User: The target is a DUF3224 domain-containing protein from Maritalea.

Target sequence: MKLSGTYTHFAWDETVVKQINDQQKLSEALVKEEFDGDLKGSASIKMQIFYCEEGTAQYHGFRLFNGTLKGEQGTLTILETGTWTKDKATTNWQIVEGSGTGAFEGATGNGGYEAGHTKQVDWHLELTR

Starting nanobody, numbered sequentially like the target: QVQLVESGGRLVQTGGSLRLSCAASGDIYSVNVMGWFRQAPGKEREFVAAINRLFYYEYYADSVAGRFTISRDNAKNTVALQMNSLKPEDTAIYYCAAADNARTPSEVDYWGQGTQVTVSS

Backbone model:
């Protein structure tokens, strides 16, 4: 089934793990998110962010979602990987196989988003169960 | 090096609104966060609001949440603080700040010179 929706960040706790030089650093962040649309609820993601140069970064993390799939309750873990270029994030999502509970039992799939510097992120996810 | 220049501080009445602006120049991509701190007479400098440069995220001190809004203009490399429903306790020098984290003054890498906001009764 093809799913879509939005999310916003409502908490962002980031710590520099290692400063490499004036432009490059590795950080880690715990980020809390509110989802709306076909997935409605809350999520948290623990991610590592490598800042490369002048407005670019690479990142990955595991997002733990708790909420509803079209009104049916469950939990789901999504692996996020992506890059930030000067003005745009390009992100891939992969459902962690075996992570789903309730509405997400047996769920697999992939998706992602492309987003600029905006409050809402418009995401898509193709889910099979 | 990052240079920060604040503007817009002035006298306003209780319940009024005011917009502060901060222009950033120099090596602006070396910091992740821009934001605002304030210092009232006889008090320590305290966090007000911040916005992440890449990953869109706004965060606010509890005392200003719902009344203040931070925003940025990427084309002008500016950050603005819209202050609504102002109270006398909002009277302070407001400092623009830039850092990788900007939750406490000790985390801030670059400060502006400050702009005075006075809220009269």
């Amino acid at each position: 089934m093809k799913l879509s929706g939005t999310y916003t960040h409502f908490a962002w706790d980031e710590t520099v793990v290692k400063q490499i030089n004036d432009q490059q650093k590795l950080s880690e962040a715990l980020v809390k998110e509110e989802f709306d649309g076909d997935l409605k609820g809350s999520a948290s993601i623990k991610m590592q962010i490598f800042y490369c140069e002048e407005g670019t970064a690479q990142y990955h993390g595991f997002r733990l979602f708790n909420g509803t799939l079209k009104g049916e309750q469950g939990t789901l873990t999504i692996l996020e990987t992506g890059t930030w270029t000067k003005d745009k994030a390009t992100t891939n999502w992969q459902i962690v196989e075996g992570s789903g509970t309730g509405a997400f039992e047996g769920a697999t799939g992939n998706g992602g988003y492309e987003a600029g510097h905006t409050k809402q992120v418009d995401w898509h996810l193709e889910l099979t169960r | 090096q990052v240079q920060l220049v604040e503007s817009g501080g002035r006298l306003v009445q209780t319940g009024g609104s005011l917009r502060l602006s901060c222009a950033a120049s120099g090596d602006i991509y070396s910091v992740n966060v821009m934001g605002w701190f304030r210092q009232a007479p006889g008090k320590e400098r305290e966090f007000v609001a911040a916005i992440n440069r890449l990953f869109y995220y706004e965060y606010y001190a509890d005392s200003v949440a719902g009344r203040f809004t931070i925003s940025r203009d990427n084309a002008k490399n500016t950050v603005a603080l819209q202050m609504n429903s102002l109270k006398p306790e909002d009277t302070a020098i407001y400092y623009c700040a830039a850092a990788d984290n900007a939750r406490t003054p000790s985390e801030v890498d670059y400060w502006g010179q400050g702009t005075q906001v006075t809220v009269s009764s």

Model: None of these binders has been made or assayed, so all structures and binding effects are predictions.

User: What does E58→Y do in the binder's CDR2?

Model: It is predicted to weaken binding. E58 lies against target K119 and forms a salt bridge with it, whereas the candidate has no reliable docked position. Tyrosine lacks the negative charge, which suggests that the ion pair matters.

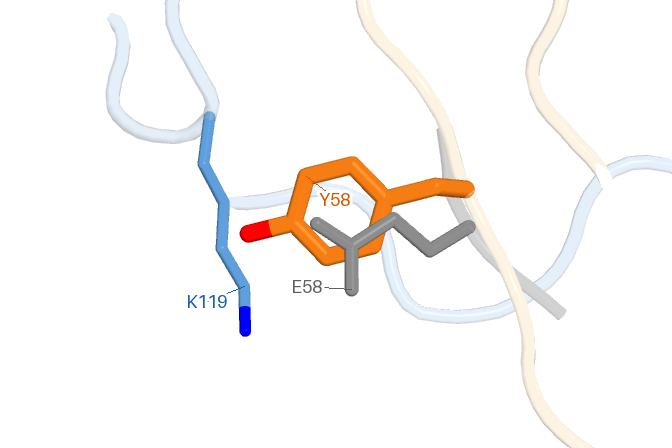
E58→Y near target K119, with the old side chain gray, the new one orange and target residues blue. Only one of the repeated predictions is pictured each time, with dashes for its possible hydrogen bonds; the description keeps to bonds found in a majority of the models.

User: How about I51→F, Y56→I and Y57→L, all in CDR2?

Model: This candidate ranks lower. In the parent sequence, I51 has no consistent target contact. Y56 rests on target H117, T118 and K119 and hydrogen-bonds to H9 through the backbone, while Y57 covers H9, A11 and W12. The candidate cannot be placed confidently. Losing two broad rings may be responsible, but so may the bulkier residue at 51.

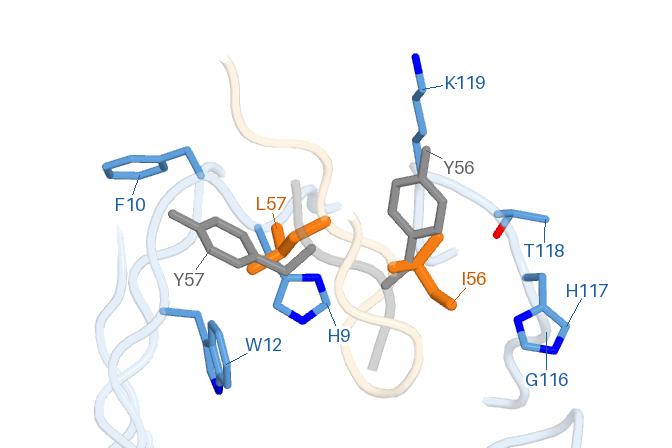
Y56→I and Y57→L beside target H9, W12 and H117 to K119.

User: And D100→V in CDR3?

Model: Predicted binding is weaker. D100 touches target V16 and forms a salt bridge with K25, and with valine the binding position becomes uncertain. Valine could in principle suit V16, but it cannot pair with lysine, so charge appears more valuable here than added hydrophobicity.

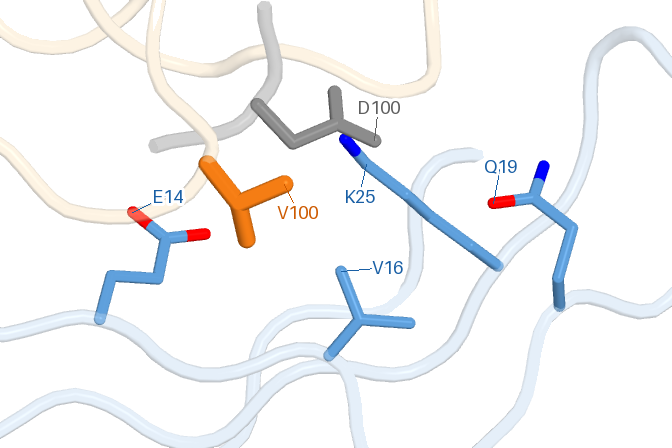
D100→V with target V16 and K25.

User: What happens with Y29→D in CDR1?

Model: That makes a poorer predicted binder. Y29 lies on the target loop at E54 and G55, and no dependable complex emerges with aspartate. The shorter side chain probably gives up that packing, and its charge may also repel E54.

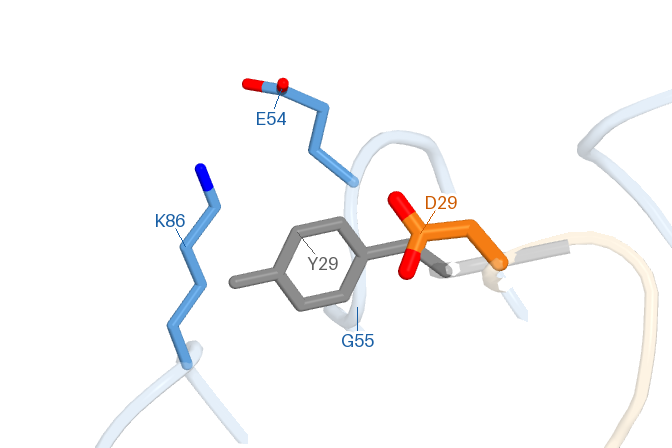
Y29→D beside target E54 and G55.

User: Suppose Y29→N comes with Y56→E and E58→W?

Model: The combination is computed to be unfavorable. It removes the rings that meet target E54 and G55 and the H117 to K119 loop, along with the acid that pairs with K119. The candidate's placement is unresolved, so nothing shows that E56 takes over the salt bridge. Any of the replacements could contribute.

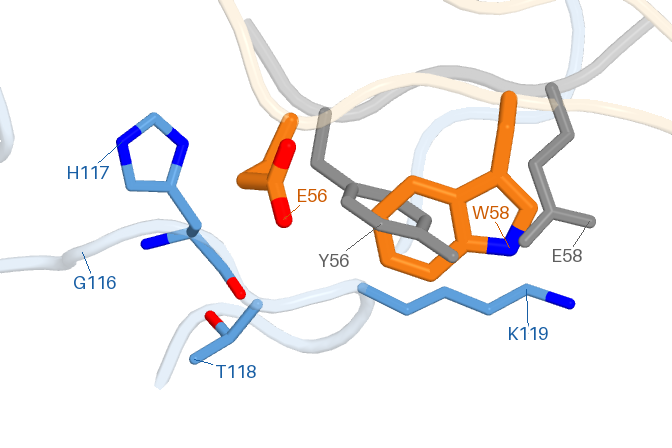
Y56→E and E58→W along target H117, T118 and K119.

User: What about Y29→Q, F55→I and Y57→E?

Model: They rank lower together. F55 in CDR2 normally sits among target W12, I49, Y59 and W84, a largely aromatic group well suited to a phenyl ring. The candidate loses that ring, Y29 against E54 and G55, and Y57 against H9, A11 and W12, and it has no convincing fit. Reduced aromatic packing is a plausible cause.

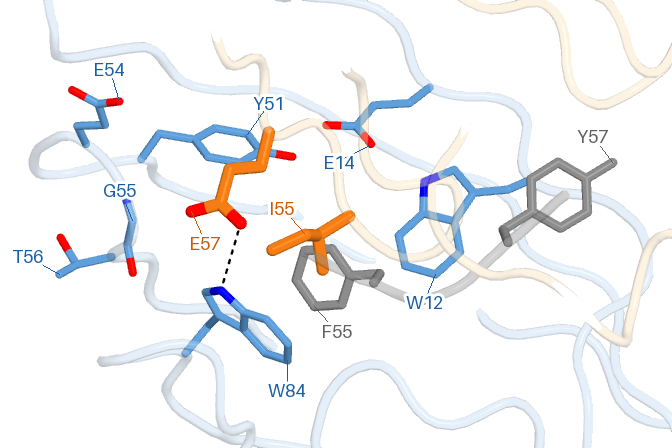
F55→I and Y57→E with target W12, Y51 and W84.

User: How do L54→I, Y56→T and Y57→I fare in CDR2?

Model: They are predicted to weaken binding. L54 nestles against target Y51 and W84, and the two tyrosines cover the H117 loop and the strand from H9 to W12. The new contacts cannot be assigned reliably. All three incoming side chains branch close to the backbone, which might both reduce their reach and strain the loop.

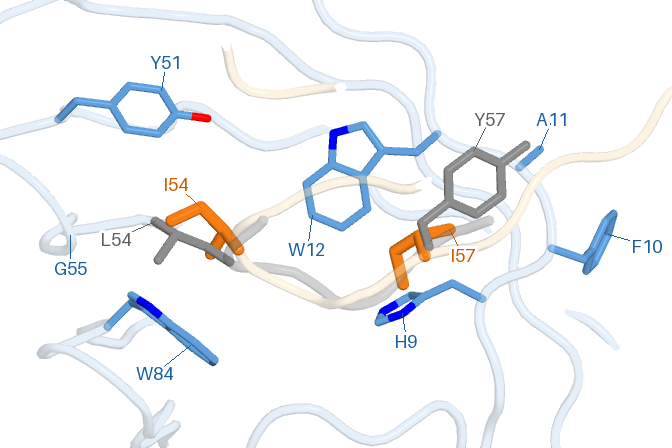
L54→I and Y57→I near target H9, W12, Y51 and W84.

User: And L54→W with F55→D and D100→Q?

Model: This is a poorer predicted binder, with no trustworthy docking arrangement. Aspartate puts a charge where F55 meets hydrophobic target residues, and glutamine cannot keep D100's salt bridge to K25. Tryptophan might crowd L54's place beside Y51 and W84, but its own effect is hidden by the other replacements.

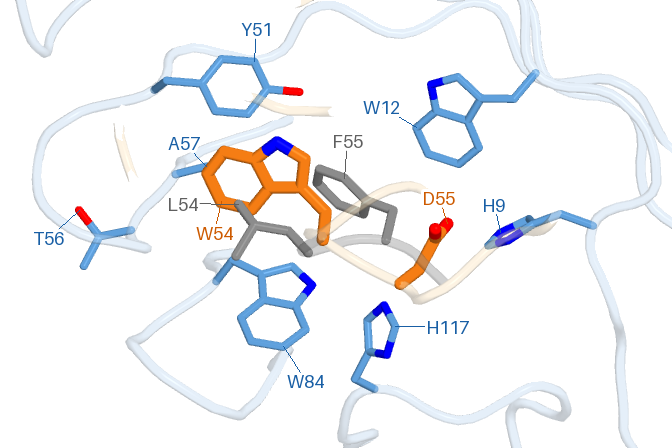
L54→W and F55→D near target W12, Y51 and W84, with the candidate overlaid on the parent's pose.

User: What comes of N32→D, R53→Y and N101→G, one in each CDR?

Model: The set is computed to be unfavorable. In the parent, N32 hydrogen-bonds to target K25 and Y51, R53 has a backbone hydrogen bond with H117, and N101 bonds to the backbone of E14. The candidate has no well-defined position on the target. Disruption of these polar links is possible, but the contacts do not identify a cause.

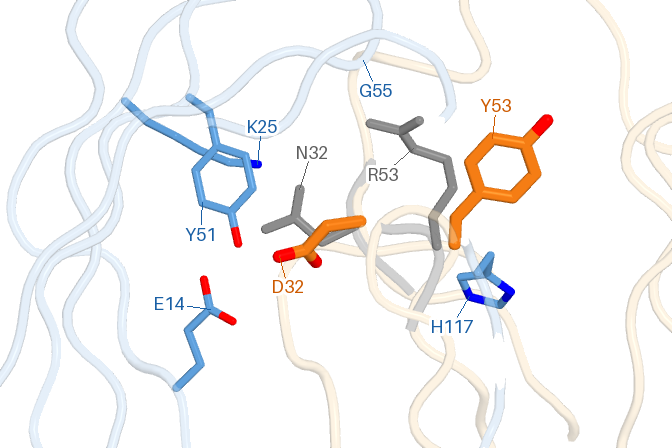
N32→D and R53→Y near target K25, Y51 and H117, with the candidate superimposed on the parent's pose.

User: What if F55→Y is paired with Y56→I?

Model: Predicted binding is weaker, and the docking is again uncertain. Tyrosine keeps the ring at 55 but brings a hydroxyl toward target W12, I49, Y59 and W84, where it may lack a partner. Isoleucine offers less surface to the H117 loop than Y56 does. Either could account for the result.

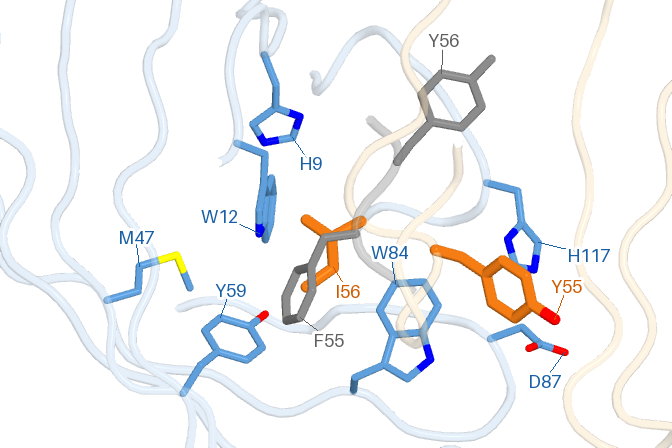
F55→Y and Y56→I with target W12, Y59, W84 and H117.

User: How about L54→N and D100→S?

Model: The pair ranks lower, without a credible bound structure. Asparagine is polar where leucine leans on the rings of target Y51 and W84, and serine has no charge to offer K25. A hydrophobic contact and a salt bridge are probably both compromised. The starting design remains the parent sequence.

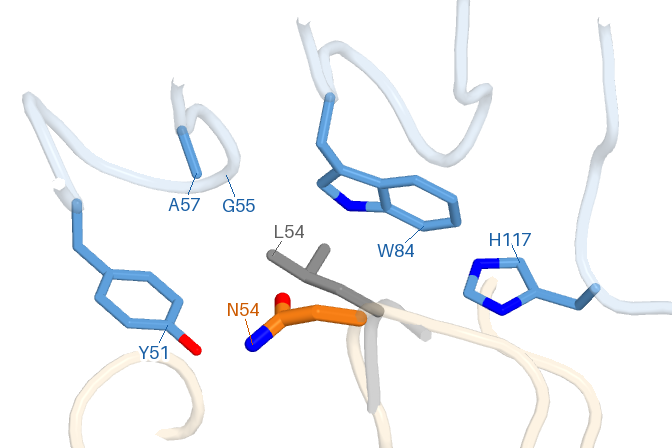
L54→N beside target Y51 and W84.

User: What does L54→M do by itself?

Model: It gives a far better predicted binder. M54 keeps leucine's contacts with target Y51 and W84 and also reaches A57. Methionine is longer, unbranched and flexible, which likely lets it settle further into this hydrophobic patch. Because it is the only replacement, the gain belongs to it, and M54 enters the parent sequence.

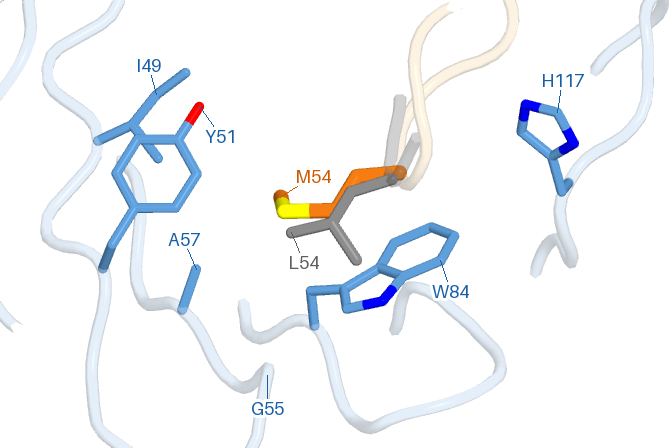
L54→M with target Y51, A57 and W84.

User: On that parent, what about N32→Q, N52→R and Y56→W?

Model: Together they are predicted to strengthen binding. In CDR2, R52 retains N52's backbone hydrogen bond with target H117, and adds packing on W12 and a salt bridge to E14. Q32 touches Y51, as N32 does in this parent. W56 preserves the backbone bond to H9 and the contacts with H117, T118 and K119. Binder F55 also picks up a W84 contact missing from this parent's model.

Arginine's length and positive charge offer the most visible explanation, though its effect is not isolated. All three replacements carry forward.

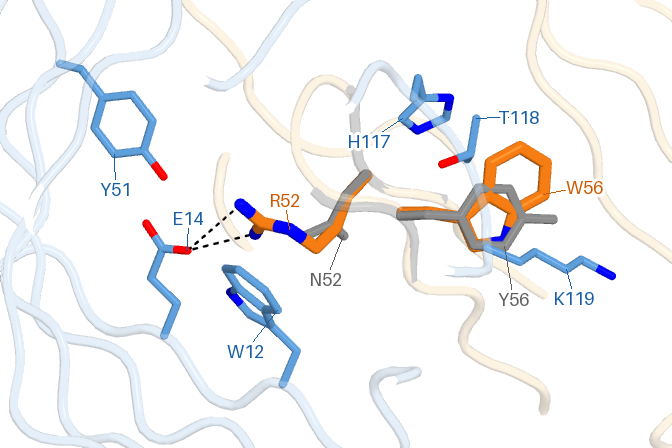
Y56→W and N52→R with target W12, E14 and H117 to K119.

User: And Q32→M with R53→W?

Model: This candidate ranks higher. Where Q32 meets only target Y51, M32 lies against E14, K25 and Y51. R53 only grazes G55 and H117, whereas W53 rests on Y51, G55 and W84. Binder M54 shifts from A57 to I49 and Y59 on the target, and N101 loses its hydrogen bond to the E14 backbone.

Broader nonpolar packing around Y51 and W84 seems to outweigh those losses, although the credit cannot be divided. Both replacements join the parent sequence.

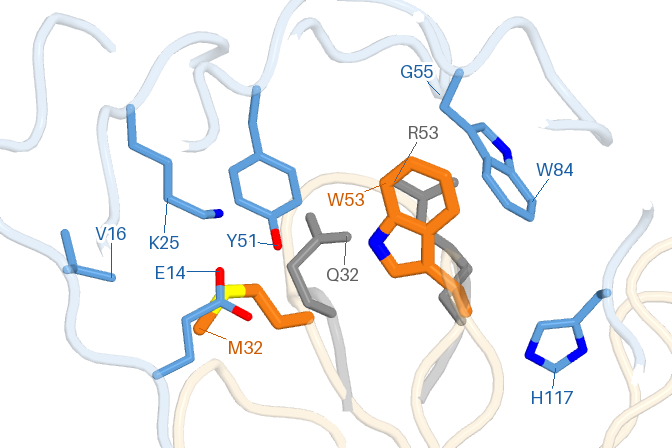
R53→W and Q32→M with target E14, K25, Y51, G55 and W84.

User: What is the effect of D27→N and W53→Y?

Model: Predicted binding is essentially unchanged. In CDR1, D27 only brushes target Q23, and N27 just skims D22 and Q23. Y53 gives up tryptophan's packing on Y51 and W84 but stays against G55, hydrogen-bonds to its backbone, and makes a backbone bond with H117. Binder R52 loses a hydrogen bond to target Y51, and M54 loses contact with target Y59. The gains and losses may roughly cancel, and the parent keeps D27 and W53.

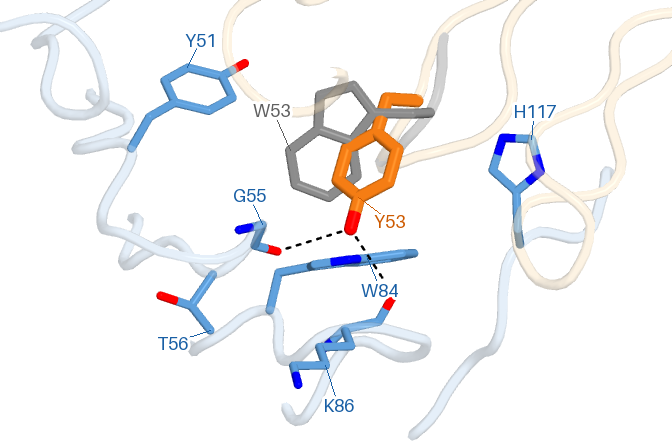
W53→Y among target Y51, G55, W84 and H117.

User: How do Y29→T and V31→Y work out in CDR1?

Model: They are computed to be unfavorable. Y29 packs against target G55, while the smaller T29 makes only glancing contact with E54 and G55. V31 grazes K25, and Y31 finds no lasting partner. Binder W53 loses target Y51, and M54 trades target I49 and Y59 for A57, although the binder's own Y59 gains contact with W12. Poorer packing at 29 would fit the earlier replacements there, but Y31 may contribute too. Neither is kept.

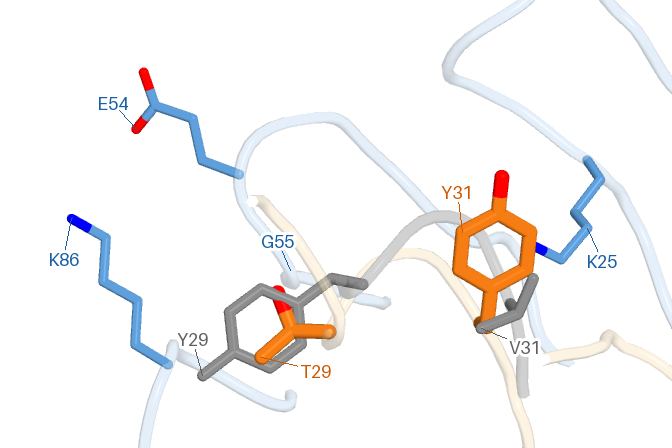
Y29→T and V31→Y near target K25, E54 and G55.

User: Which design is best overall?

Model: It is the one carrying N32→M, N52→R, R53→W, L54→M and Y56→W. It is a far better predicted binder than the starting design, and its interface is modelled with confidence.

Final sequence: QVQLVESGGRLVQTGGSLRLSCAASGDIYSVMVMGWFRQAPGKEREFVAAIRWMFWYEYYADSVAGRFTISRDNAKNTVALQMNSLKPEDTAIYYCAAADNARTPSEVDYWGQGTQVTVSS

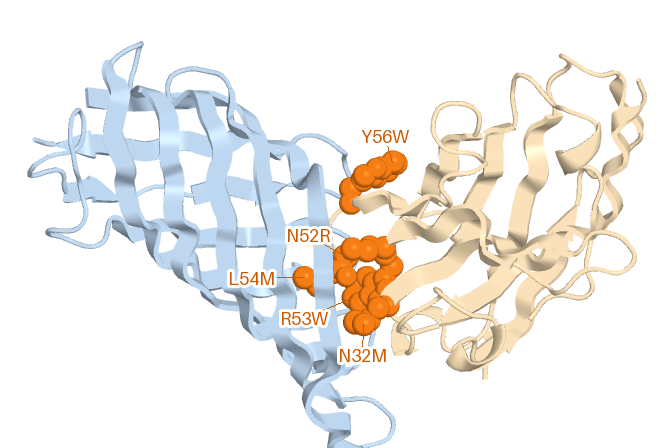
The whole final complex, with the target pale blue, the binder pale orange and side chains that differ from the start as orange spheres.

User: What does this target want from a binder?

Model: The predictions favor a hydrophobic, aromatic CDR2 flanked by matched charges. The clearest preference is flexible methionine at binder position 54, against target I49, Y51, Y59 and W84. Beside it, F55 sits among target H9, W12, Y59, W84, A89 and Y113. Large rings at 56 and 57 cover the H117 to K119 loop and the H9 to W12 strand. W53 and M32 extend the packing around Y51, with tyrosine apparently workable at 53, and Y29 covers G55.

For charge, the predictions favor acids at binder 58 and 100, facing target K119 and K25, and arginine at 52, facing E14. Support for the choices at 32, 52, 53 and 55 to 57 comes only from combined replacements, so it is less certain.

They argue against removing those acids, shrinking Y29, making 54 or 55 polar, or exchanging the rings at 55 to 57 for smaller side chains.